# Redesigning a minibinder against a staphylococcal DUF4097 protein

The starting design was a 94-residue minibinder modelled against a DUF4097 domain-containing protein from Staphylococcus.

Target sequence, possibly a single domain of the protein: MNIHDTRLKHADIMKDSGSLNISNAKVESVNFNNETANLNINNSLIKNSRFKGNYSEMRVNESKVKDSLFLVDKGFIDFKHMASESDIKASIKQGSIHLSYKTKTKNTLLKLHPGAGKAKVNNKYFEKGKVGQSDNVIEFYTIKGDITIK

Starting binder sequence: EPFDIDVSGDGTIKIYYFGNVYSFNYKKMSFEELKKKVDEIQKKAKPQYDEKSGSYATLGVSTSKEGNSVLLEIVYKSKNDFTRVFLELERKDN

Predicted complex (target, then binder):
Amino acid sequence: MNIHDTRLKHADIMKDSGSLNISNAKVESVNFNNETANLNINNSLIKNSRFKGNYSEMRVNESKVKDSLFLVDKGFIDFKHMASESDIKASIKQGSIHLSYKTKTKNTLLKLHPGAGKAKVNNKYFEKGKVGQSDNVIEFYTIKGDITIK
Amino acid sequence: EPFDIDVSGDGTIKIYYFGNVYSFNYKKMSFEELKKKVDEIQKKAKPQYDEKSGSYATLGVSTSKEGNSVLLEIVYKSKNDFTRVFLELERKDN
């Protein structure tokens, strides 16, 4: 399922399998629930959305995310080359969460909660988990897996 | 899956539904042309039922009352699989 170069006002998607691909889009609200489906988001602005999967690989690249939730039982959640000032909550039971920024972020607070894994912040602009003010919160949870911020 | 949806940035929607392809542009039409087109597609896109497997599917396509959005729904149920897709696509992008 492919959505690209458009504005998505609302979507409610339940898929047992397959993929959801969103590219170069402005998303006002999405509710996505899957069993074994994959999520790929590229070059997009995502707001007020919820993405949940049981066995899911979620990749968000070169995007900005605001007020959104990512939930995975087993798989991974990867936020690569993200725009400044994203506000994200993510939780994974078995697997890792990765975040990297395209440029220096602003006004961001990290709240990292690894279970049996480790949280590693390898980004020089974060001092004690913070850059500037705390307007944007990155809140990540794992049970078995690592959290990596670059 | 016996269905898929592709939405492109120029406003082209392609709906793959049980071997049929319904294609239209929701941004490059007047509201009256769009309403006529989606109504035409809806008349052609019959509910699908496979008596042998007990699988069924439906396709819904319409415009919002104000004509500023296109609404798409696919429901598919088989013995071991369930999918529901609901999309609201805004005709005017900034």
């Amino acid at each position: 399922m492919n959505i690209h170069d458009t504005r998505l006002k609302h979507a409610d998607i339940m898929k047992d399998s397959g993929s959801l691909n969103i590219s170069n889009a402005k998303v006002e609200s999405v509710n996505f629930n899957n069993e074994t489906a994959n999520l790929n988001i590229n070059n997009s602005l995502i707001k007020n959305s919820r993405f949940k999967g049981n066995y899911s690989e979620m990749r968000v690249n070169e995007s900005k995310v605001k007020d959104s939730l990512f939930l995975v039982d087993k798989g991974f959640i990867d936020f690569k080359h993200m725009a400044s000032e994203s506000d994200i909550k993510a939780s994974i039971k078995q697997g890792s969460i990765h975040l990297s920024y395209k440029t220096k972020t602003k006004n961001t607070l990290l709240k990292l909660h690894p279970g049996a894994g480790k949280a590693k912040v390898n980004n020089k602009y974060f001092e004690k988990g913070k850059v500037g003010q705390s307007d944007n919160v990155i809140e990540f949870y794992t049970i078995k897996g690592d959290i990596t911020i670059k | 899956e016996p269905f898929d949806i592709d939405v492109s940035g120029d406003g082209t929607i392609k709906i793959y539904y049980f071997g049929n392809v319904y294609s239209f542009n929701y941004k490059k039409m007047s509201f009256e042309e769009l309403k006529k087109k989606v109504d035409e597609i809806q008349k052609k896109a019959k509910p699908q039922y496979d008596e042998k497997s007990g699988s069924y599917a439906t396709l819904g396509v319409s415009t919002s009352k104000e004509g500023n959005s296109v609404l798409l729904e696919i429901v598919y149920k088989s013995k071991n699989d369930f999918t529901r897709v609901f999309l609201e696509l805004e005709r005017k992008d900034n």

Nothing was measured in the laboratory; every structure and outcome here is a computed prediction.

The binder sat against the target's N-terminal strands, pairing with them through backbone hydrogen bonds. Its strand 1 ran beside target residues M1 to H4, with binder D4 hydrogen-bonded to the backbone of M1. Its strand 7, spanning positions 81 to 90 at the interface, followed the target from D16 back to R7. There, binder F82, V85, F86, L87 and L89 supplied hydrophobic packing, while R84, E88 and E90 formed salt bridges with target D12, K9 and R7, respectively.

Each trial made substitutions in the best binder so far, called the baseline, and was judged against it.

## Trial 1: Positions 88 and 89

With E to R at position 88 and L to F at position 89, interaction with the target was predicted to be essentially unaffected, and neither substitution was kept.

R88 preserved the backbone bonds to target K9 and H10 but lost the salt bridge with K9 and the packing against H10. F89 rested on target L8, as leucine had. Nearby, binder E90 lost both its salt bridge with target R7 and its unfavourable proximity to target E28. Losses and gains may have cancelled, although the paired substitutions could not be judged separately.

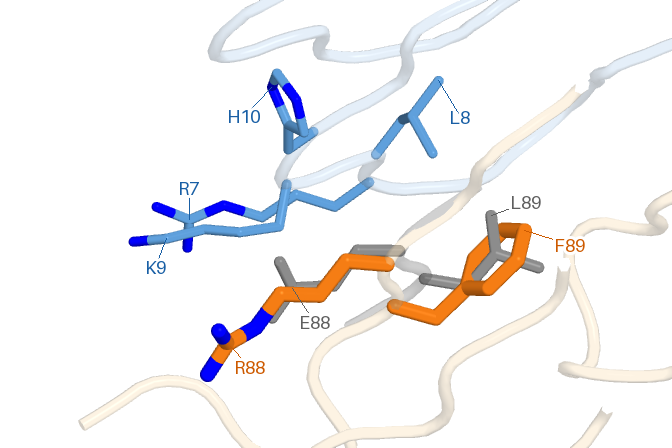
E to R at position 88 and L to F at position 89, with old side chains in gray, new ones in orange and target R7, L8, K9 and H10 in blue. These views use one predicted model apiece and draw its polar contacts as dashes; a bond that most other predictions lack is treated as absent in the text.

## Trial 2: Positions 27 and 82

In the presence of K to N at position 27 and F to K at position 82, modelled binding appeared greatly enhanced. This variant became the baseline.

In a binder loop, K27 had only grazed target T6, and N27 made no lasting contact. On strand 7, K82 gave up the phenylalanine's packing against target M14 and part of its backbone bonding to target D16. Binder I5 gained packing on target M1, while binder D6 and G9 lost hydrogen bonds to target H4. Lysine may have suited the acidic surroundings of target D16 and binder D81, but it formed no salt bridge with the target, and neither substitution could be credited alone.

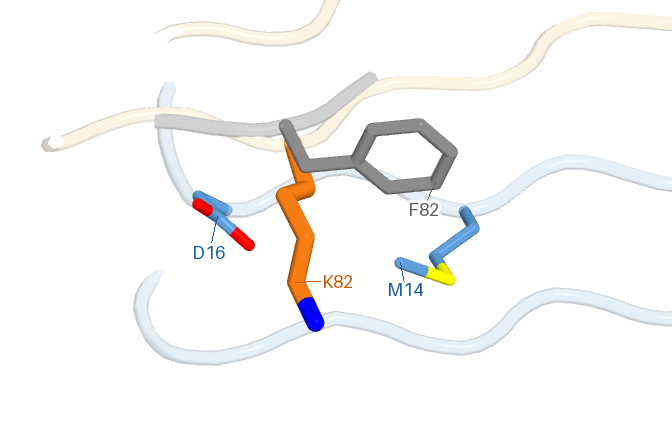
F to K at position 82, beside target M14 and D16.

## Trial 3: Position 4

Binding-wise, the variant with D to Q at position 4 was predicted to be severely impaired, so the baseline stood.

The aspartate had hydrogen-bonded to the backbone of target M1, whereas glutamine merely brushed target N2. A short, negatively charged side chain plausibly suited the start of the modelled target chain, where a free amino group can carry positive charge. Glutamine is longer and neutral.

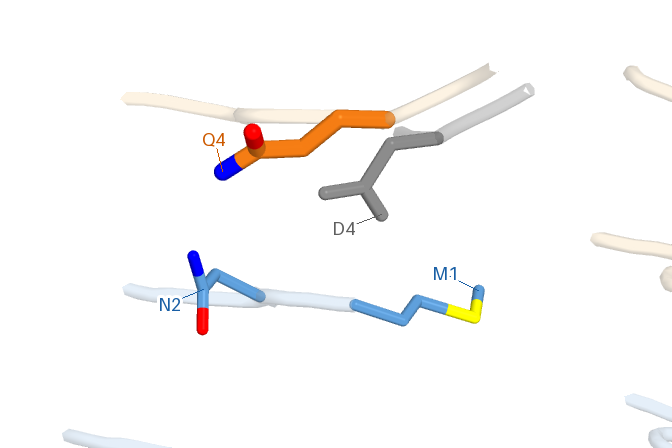
D to Q at position 4, beside target M1 and N2.

## Trial 4: Position 87

The variant with L to H at position 87, set against the baseline, was a weaker binder in the prediction and was dropped.

From strand 7, leucine had reached into a hydrophobic cluster of target M1, I3, L8 and I13. Histidine made only glancing contact with target L8 and H10, and binder V7 and Y26 lost their contacts with target T6. The polar ring was probably a poor replacement for an aliphatic side chain among these nonpolar neighbours.

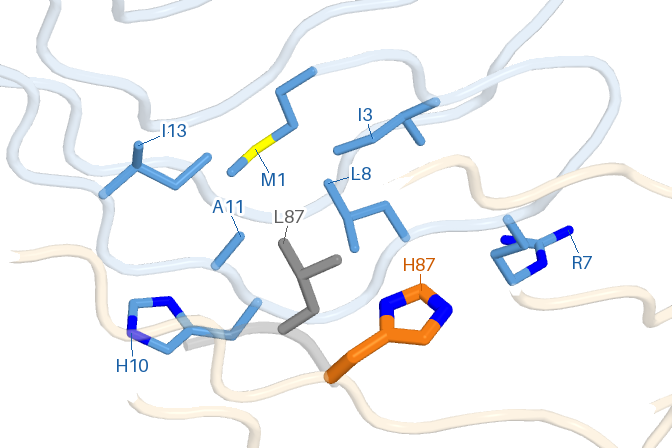
L to H at position 87, with target residues including M1, I3, L8, H10 and I13.

## Trial 5: Position 90

After E to D at position 90, computed binding was far worse than that of the baseline, and glutamate was retained.

E90 had lain against target R7 and paired with its backbone. D90 formed a salt bridge with R7 and touched target K9, but the backbone bond was gone. Binder strand 1 also lost contacts with target M1 and N2, including the bond from D4. Shortening the side chain by a methylene group may have forced a shift that cost more in strand pairing than the salt bridge returned.

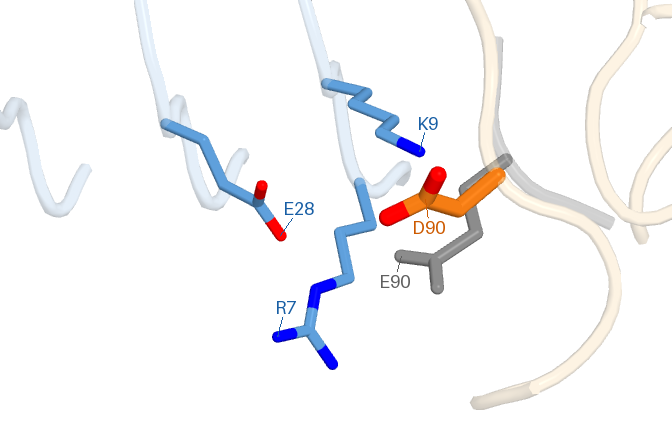
E to D at position 90, with target R7, K9 and E28.

## Trial 6: Position 86

With F to G at position 86, interaction with the target was predicted to be disfavoured. The baseline did not change.

Glycine kept the backbone bond to target D12 but had no side chain to replace the ring lying against target H10. That lost packing likely mattered, and glycine's flexibility also tends to destabilise strands. A new contact between binder L87 and target A11 evidently did not compensate.

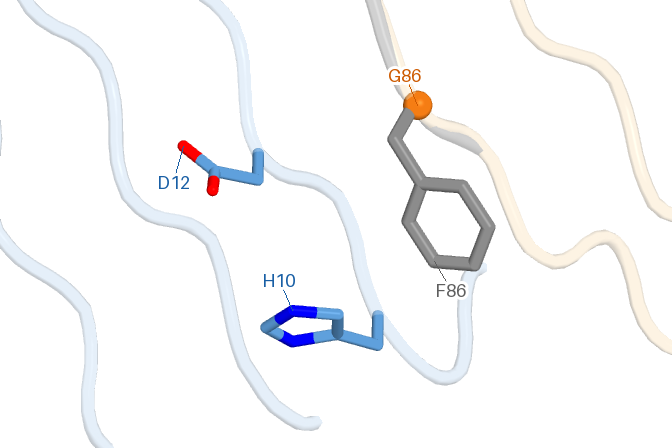
F to G at position 86, beside target H10 and D12.

## Trial 7: Position 4

In the presence of D to T at position 4, predicted binding appeared sharply diminished, and the substitution was discarded.

Threonine lost the bond to the backbone of target M1 and found no stable partner. The salt bridge between binder E1 and target K15 also disappeared. Threonine generally favours strands and can form hydrogen bonds, but its hydroxyl apparently could not stand in for the carboxylate.

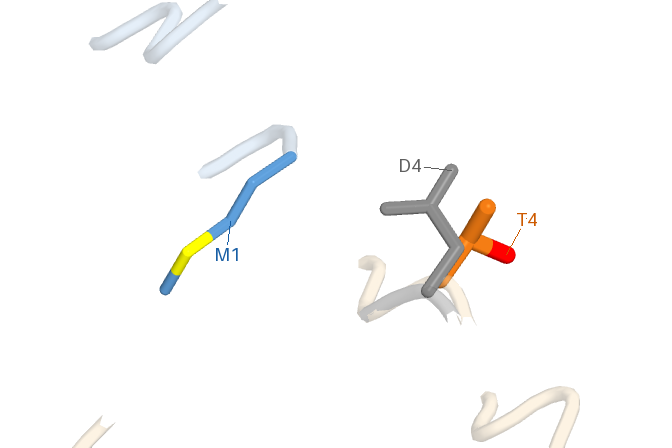
D to T at position 4, with target M1.

## Trial 8: Position 4

In terms of modelled binding, the variant with D to L at position 4 was heavily impaired, so aspartate stayed.

Leucine resembles aspartate in shape, but its side chain cannot form hydrogen bonds. It neither replaced the bond to target M1 nor packed against that methionine. Binder V7 and G9 gained bonds to target H4, while binder E1 again parted from target K15. The result suggested that position 4 depended on chemistry more than shape.

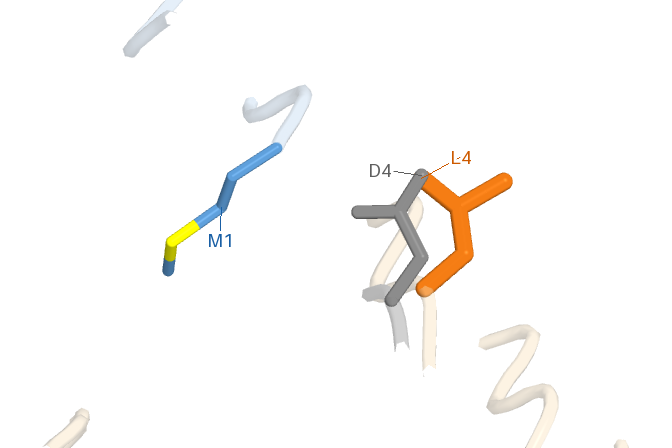
D to L at position 4, with target M1.

## Trial 9: Position 37

The variant with K to I at position 37, compared with the baseline, was predicted to be a stronger binder. It became the new baseline.

Position 37 lay in helix 1, where neither residue made sustained contact with the target. Elsewhere, binder D6 and G9 regained their bonds to target H4, and binder D81 gained one to target S17. Contacts from binder V7 and Y26 to target T6 were lost, as was the salt bridge from binder E1 to target K15. Isoleucine may have altered the binder's internal packing, but the contacts gave no direct explanation.

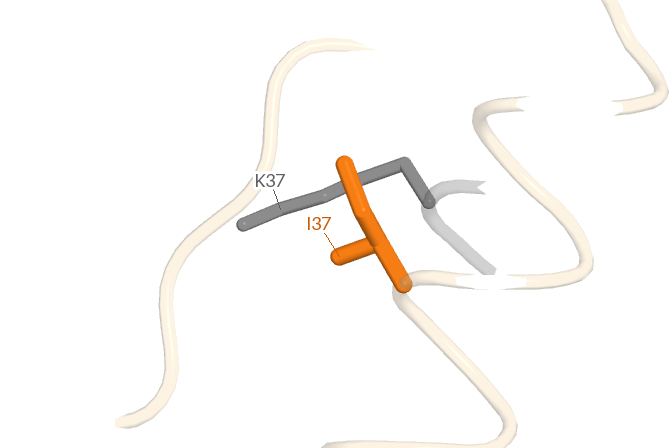
K to I at position 37, with the old binder laid onto the new pose and no target residue near enough to draw.

## Trial 10: Position 89

After L to Y at position 89, expected binding was far worse than that of the baseline, and leucine was kept.

Leucine had been only lightly touching target L8, whereas tyrosine packed against both T6 and L8. However, binder D4, I5 and V7 lost contacts with target M1 and N2, much as in trial 5. Phenylalanine had been tolerated here, albeit in an earlier design with a second substitution, so ring size alone was an unlikely cause. Accommodating the extra hydroxyl may have displaced strand 1.

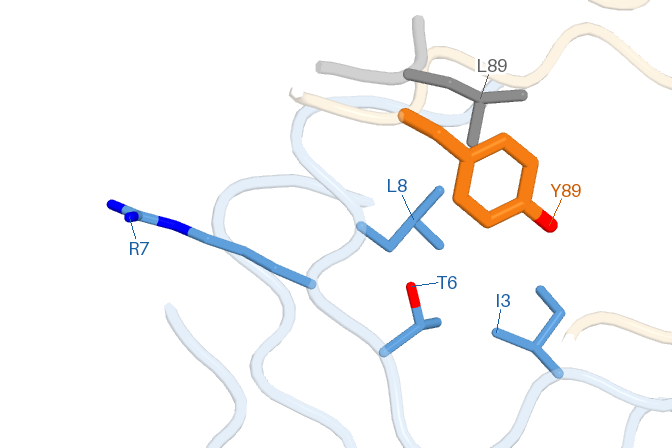
L to Y at position 89, among target I3, T6, R7 and L8.

## Trial 11: Position 84

With R to K at position 84, interaction with the target was computed to be about the same, leaving the baseline in place.

Both residues paired with target M14 through the backbone. The starting design's salt bridge from R84 to target D12 was already absent from this baseline, so there was probably little for lysine to disturb.

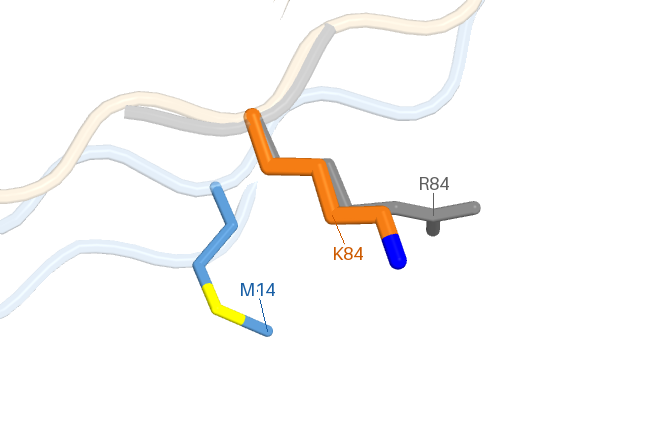
R to K at position 84, beside target M14.

## Trial 12: Position 5

In the presence of I to V at position 5, modelled binding appeared unaffected, and the substitution was not carried forward.

Valine preserved both the packing against target M1 and the backbone bond to target N2. New contacts from binder G9 to target D5 and from binder F86 to target D12 brought no clear benefit. Both side chains are hydrophobic and beta-branched, which likely made them interchangeable in this strand.

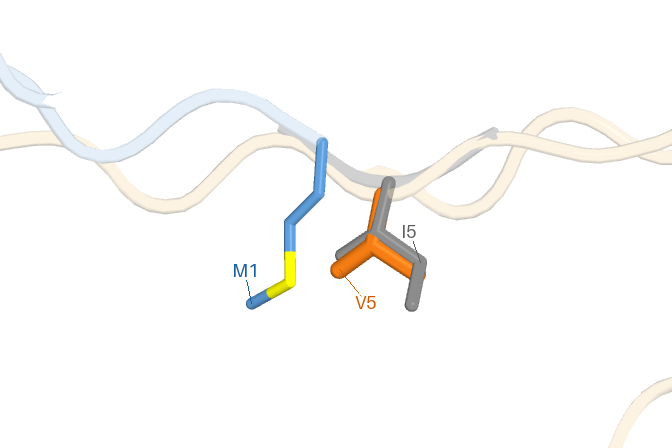
I to V at position 5, beside target M1.

## Trial 13: Position 4

As for predicted binding, the variant with D to W at position 4 was greatly impaired and was set aside.

Despite its large surface, tryptophan made no persistent target contact, and the bond to target M1 was lost. Binder R84 recovered its salt bridge with target D12, but strand 7 lost contacts with target A11, K15 and S17. As with the other replacements here, the missing carboxylate was the simplest explanation.

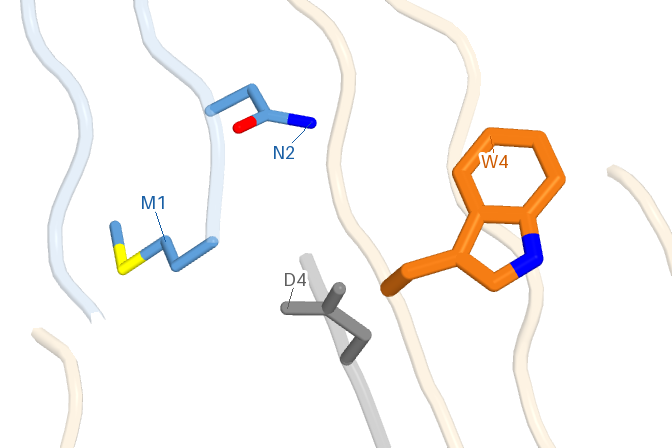
D to W at position 4, with target M1 and N2.

## Trial 14: Position 63

The variant with T to I at position 63, set against the baseline, was computed to be a stronger binder and took over as the baseline.

Neither side chain engaged the target from this site on strand 5, and the interface contacts were unchanged, so they did not explain the gain. A more hydrophobic strand residue might have steadied the binder's own fold.

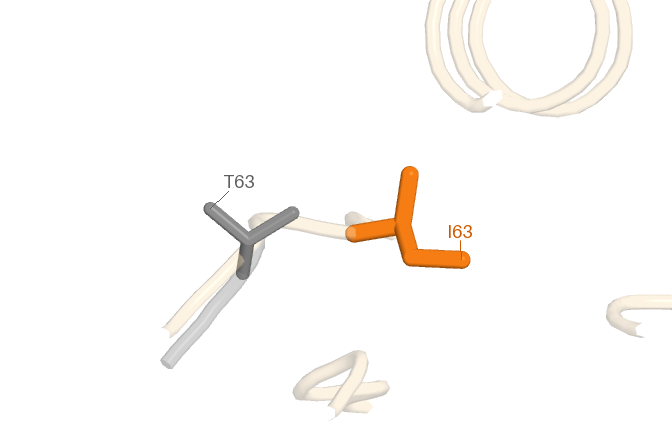
T to I at position 63, with the old binder superposed on the new pose and no target residue close enough to show.

## Trial 15: Position 84

After R to Q at position 84, predicted binding was on par with that of the baseline, so arginine remained.

Glutamine kept the backbone bond to target M14, and the neighbouring binder residue T83 gained a hydrogen bond to target K15. Together with trial 11, this suggested that position 84 contributed mainly through its backbone and did not need a positive charge.

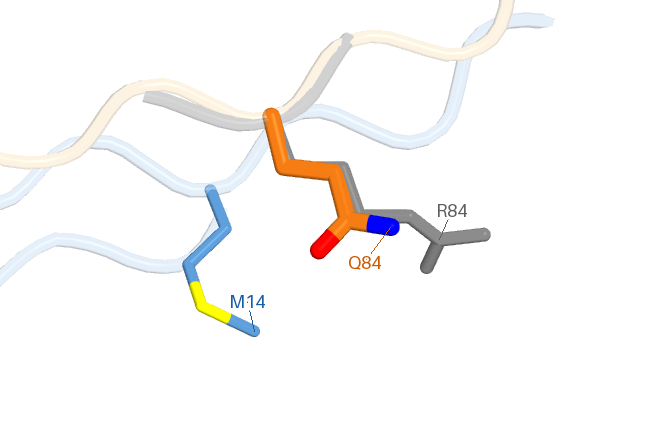
R to Q at position 84, beside target M14.

## Trial 16: Positions 8 and 84

With S to R at position 8 and R to Q at position 84, interaction with the target was predicted to be largely unaffected. Neither was adopted.

On strand 1, serine had skimmed target H4 and T6, whereas arginine packed against H4. Binder Q84 and T83 behaved as in trial 15. Since glutamine alone had been neutral, the added packing at position 8 seemed to offer little.

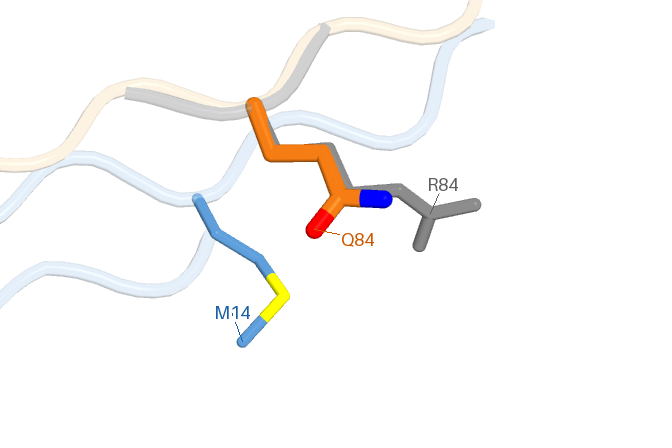
R to Q at position 84 in the double variant, beside target M14.

## The resulting design

The best design came from trial 14 and was predicted to bind far better than the start. It carried K to N at position 27, K to I at position 37, T to I at position 63 and F to K at position 82.

Final binder sequence: EPFDIDVSGDGTIKIYYFGNVYSFNYNKMSFEELKKIVDEIQKKAKPQYDEKSGSYATLGVSISKEGNSVLLEIVYKSKNDKTRVFLELERKDN

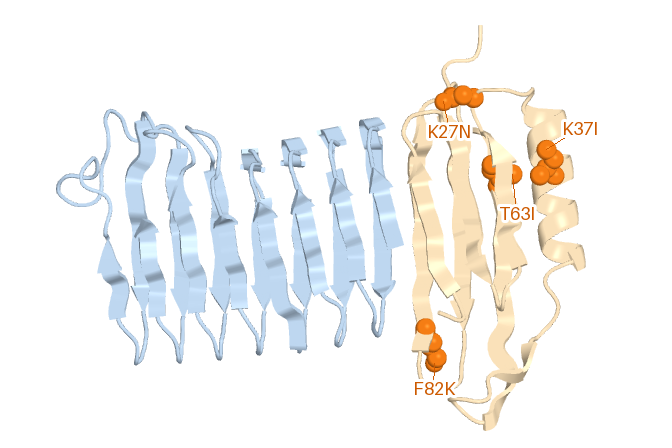
The final complex, with the target in pale blue, the binder in pale orange and side chains that differ from the start as orange spheres.

## What this target wants from a binder

The predictions favoured a binder that held its backbone pairing along both strand 1 and strand 7. The clearest side-chain preference was aspartate at position 4, bonded to the backbone of target M1. Every variant that lost this bond fared far worse, even when the substitution lay on strand 7. Beside it, either isoleucine or valine suited position 5.

On strand 7, the predictions favoured phenylalanine over glycine at position 86, against target H10, and leucine over histidine at position 87, in the hydrophobic patch around target M1. They also argued against tyrosine at position 89 and aspartate at position 90, although neither position was a main contact in the final complex. Binder V7 and V85 added nonpolar packing but were never varied, while position 84 accepted arginine, lysine or glutamine.

The predicted gains came from N27 and K82 together, and from isoleucines at positions 37 and 63, away from the interface. Overall, the models favoured preserving the paired strands and exploring the fold behind them, while avoiding substitutions that gained a local contact at the expense of the hold on the target's N-terminus.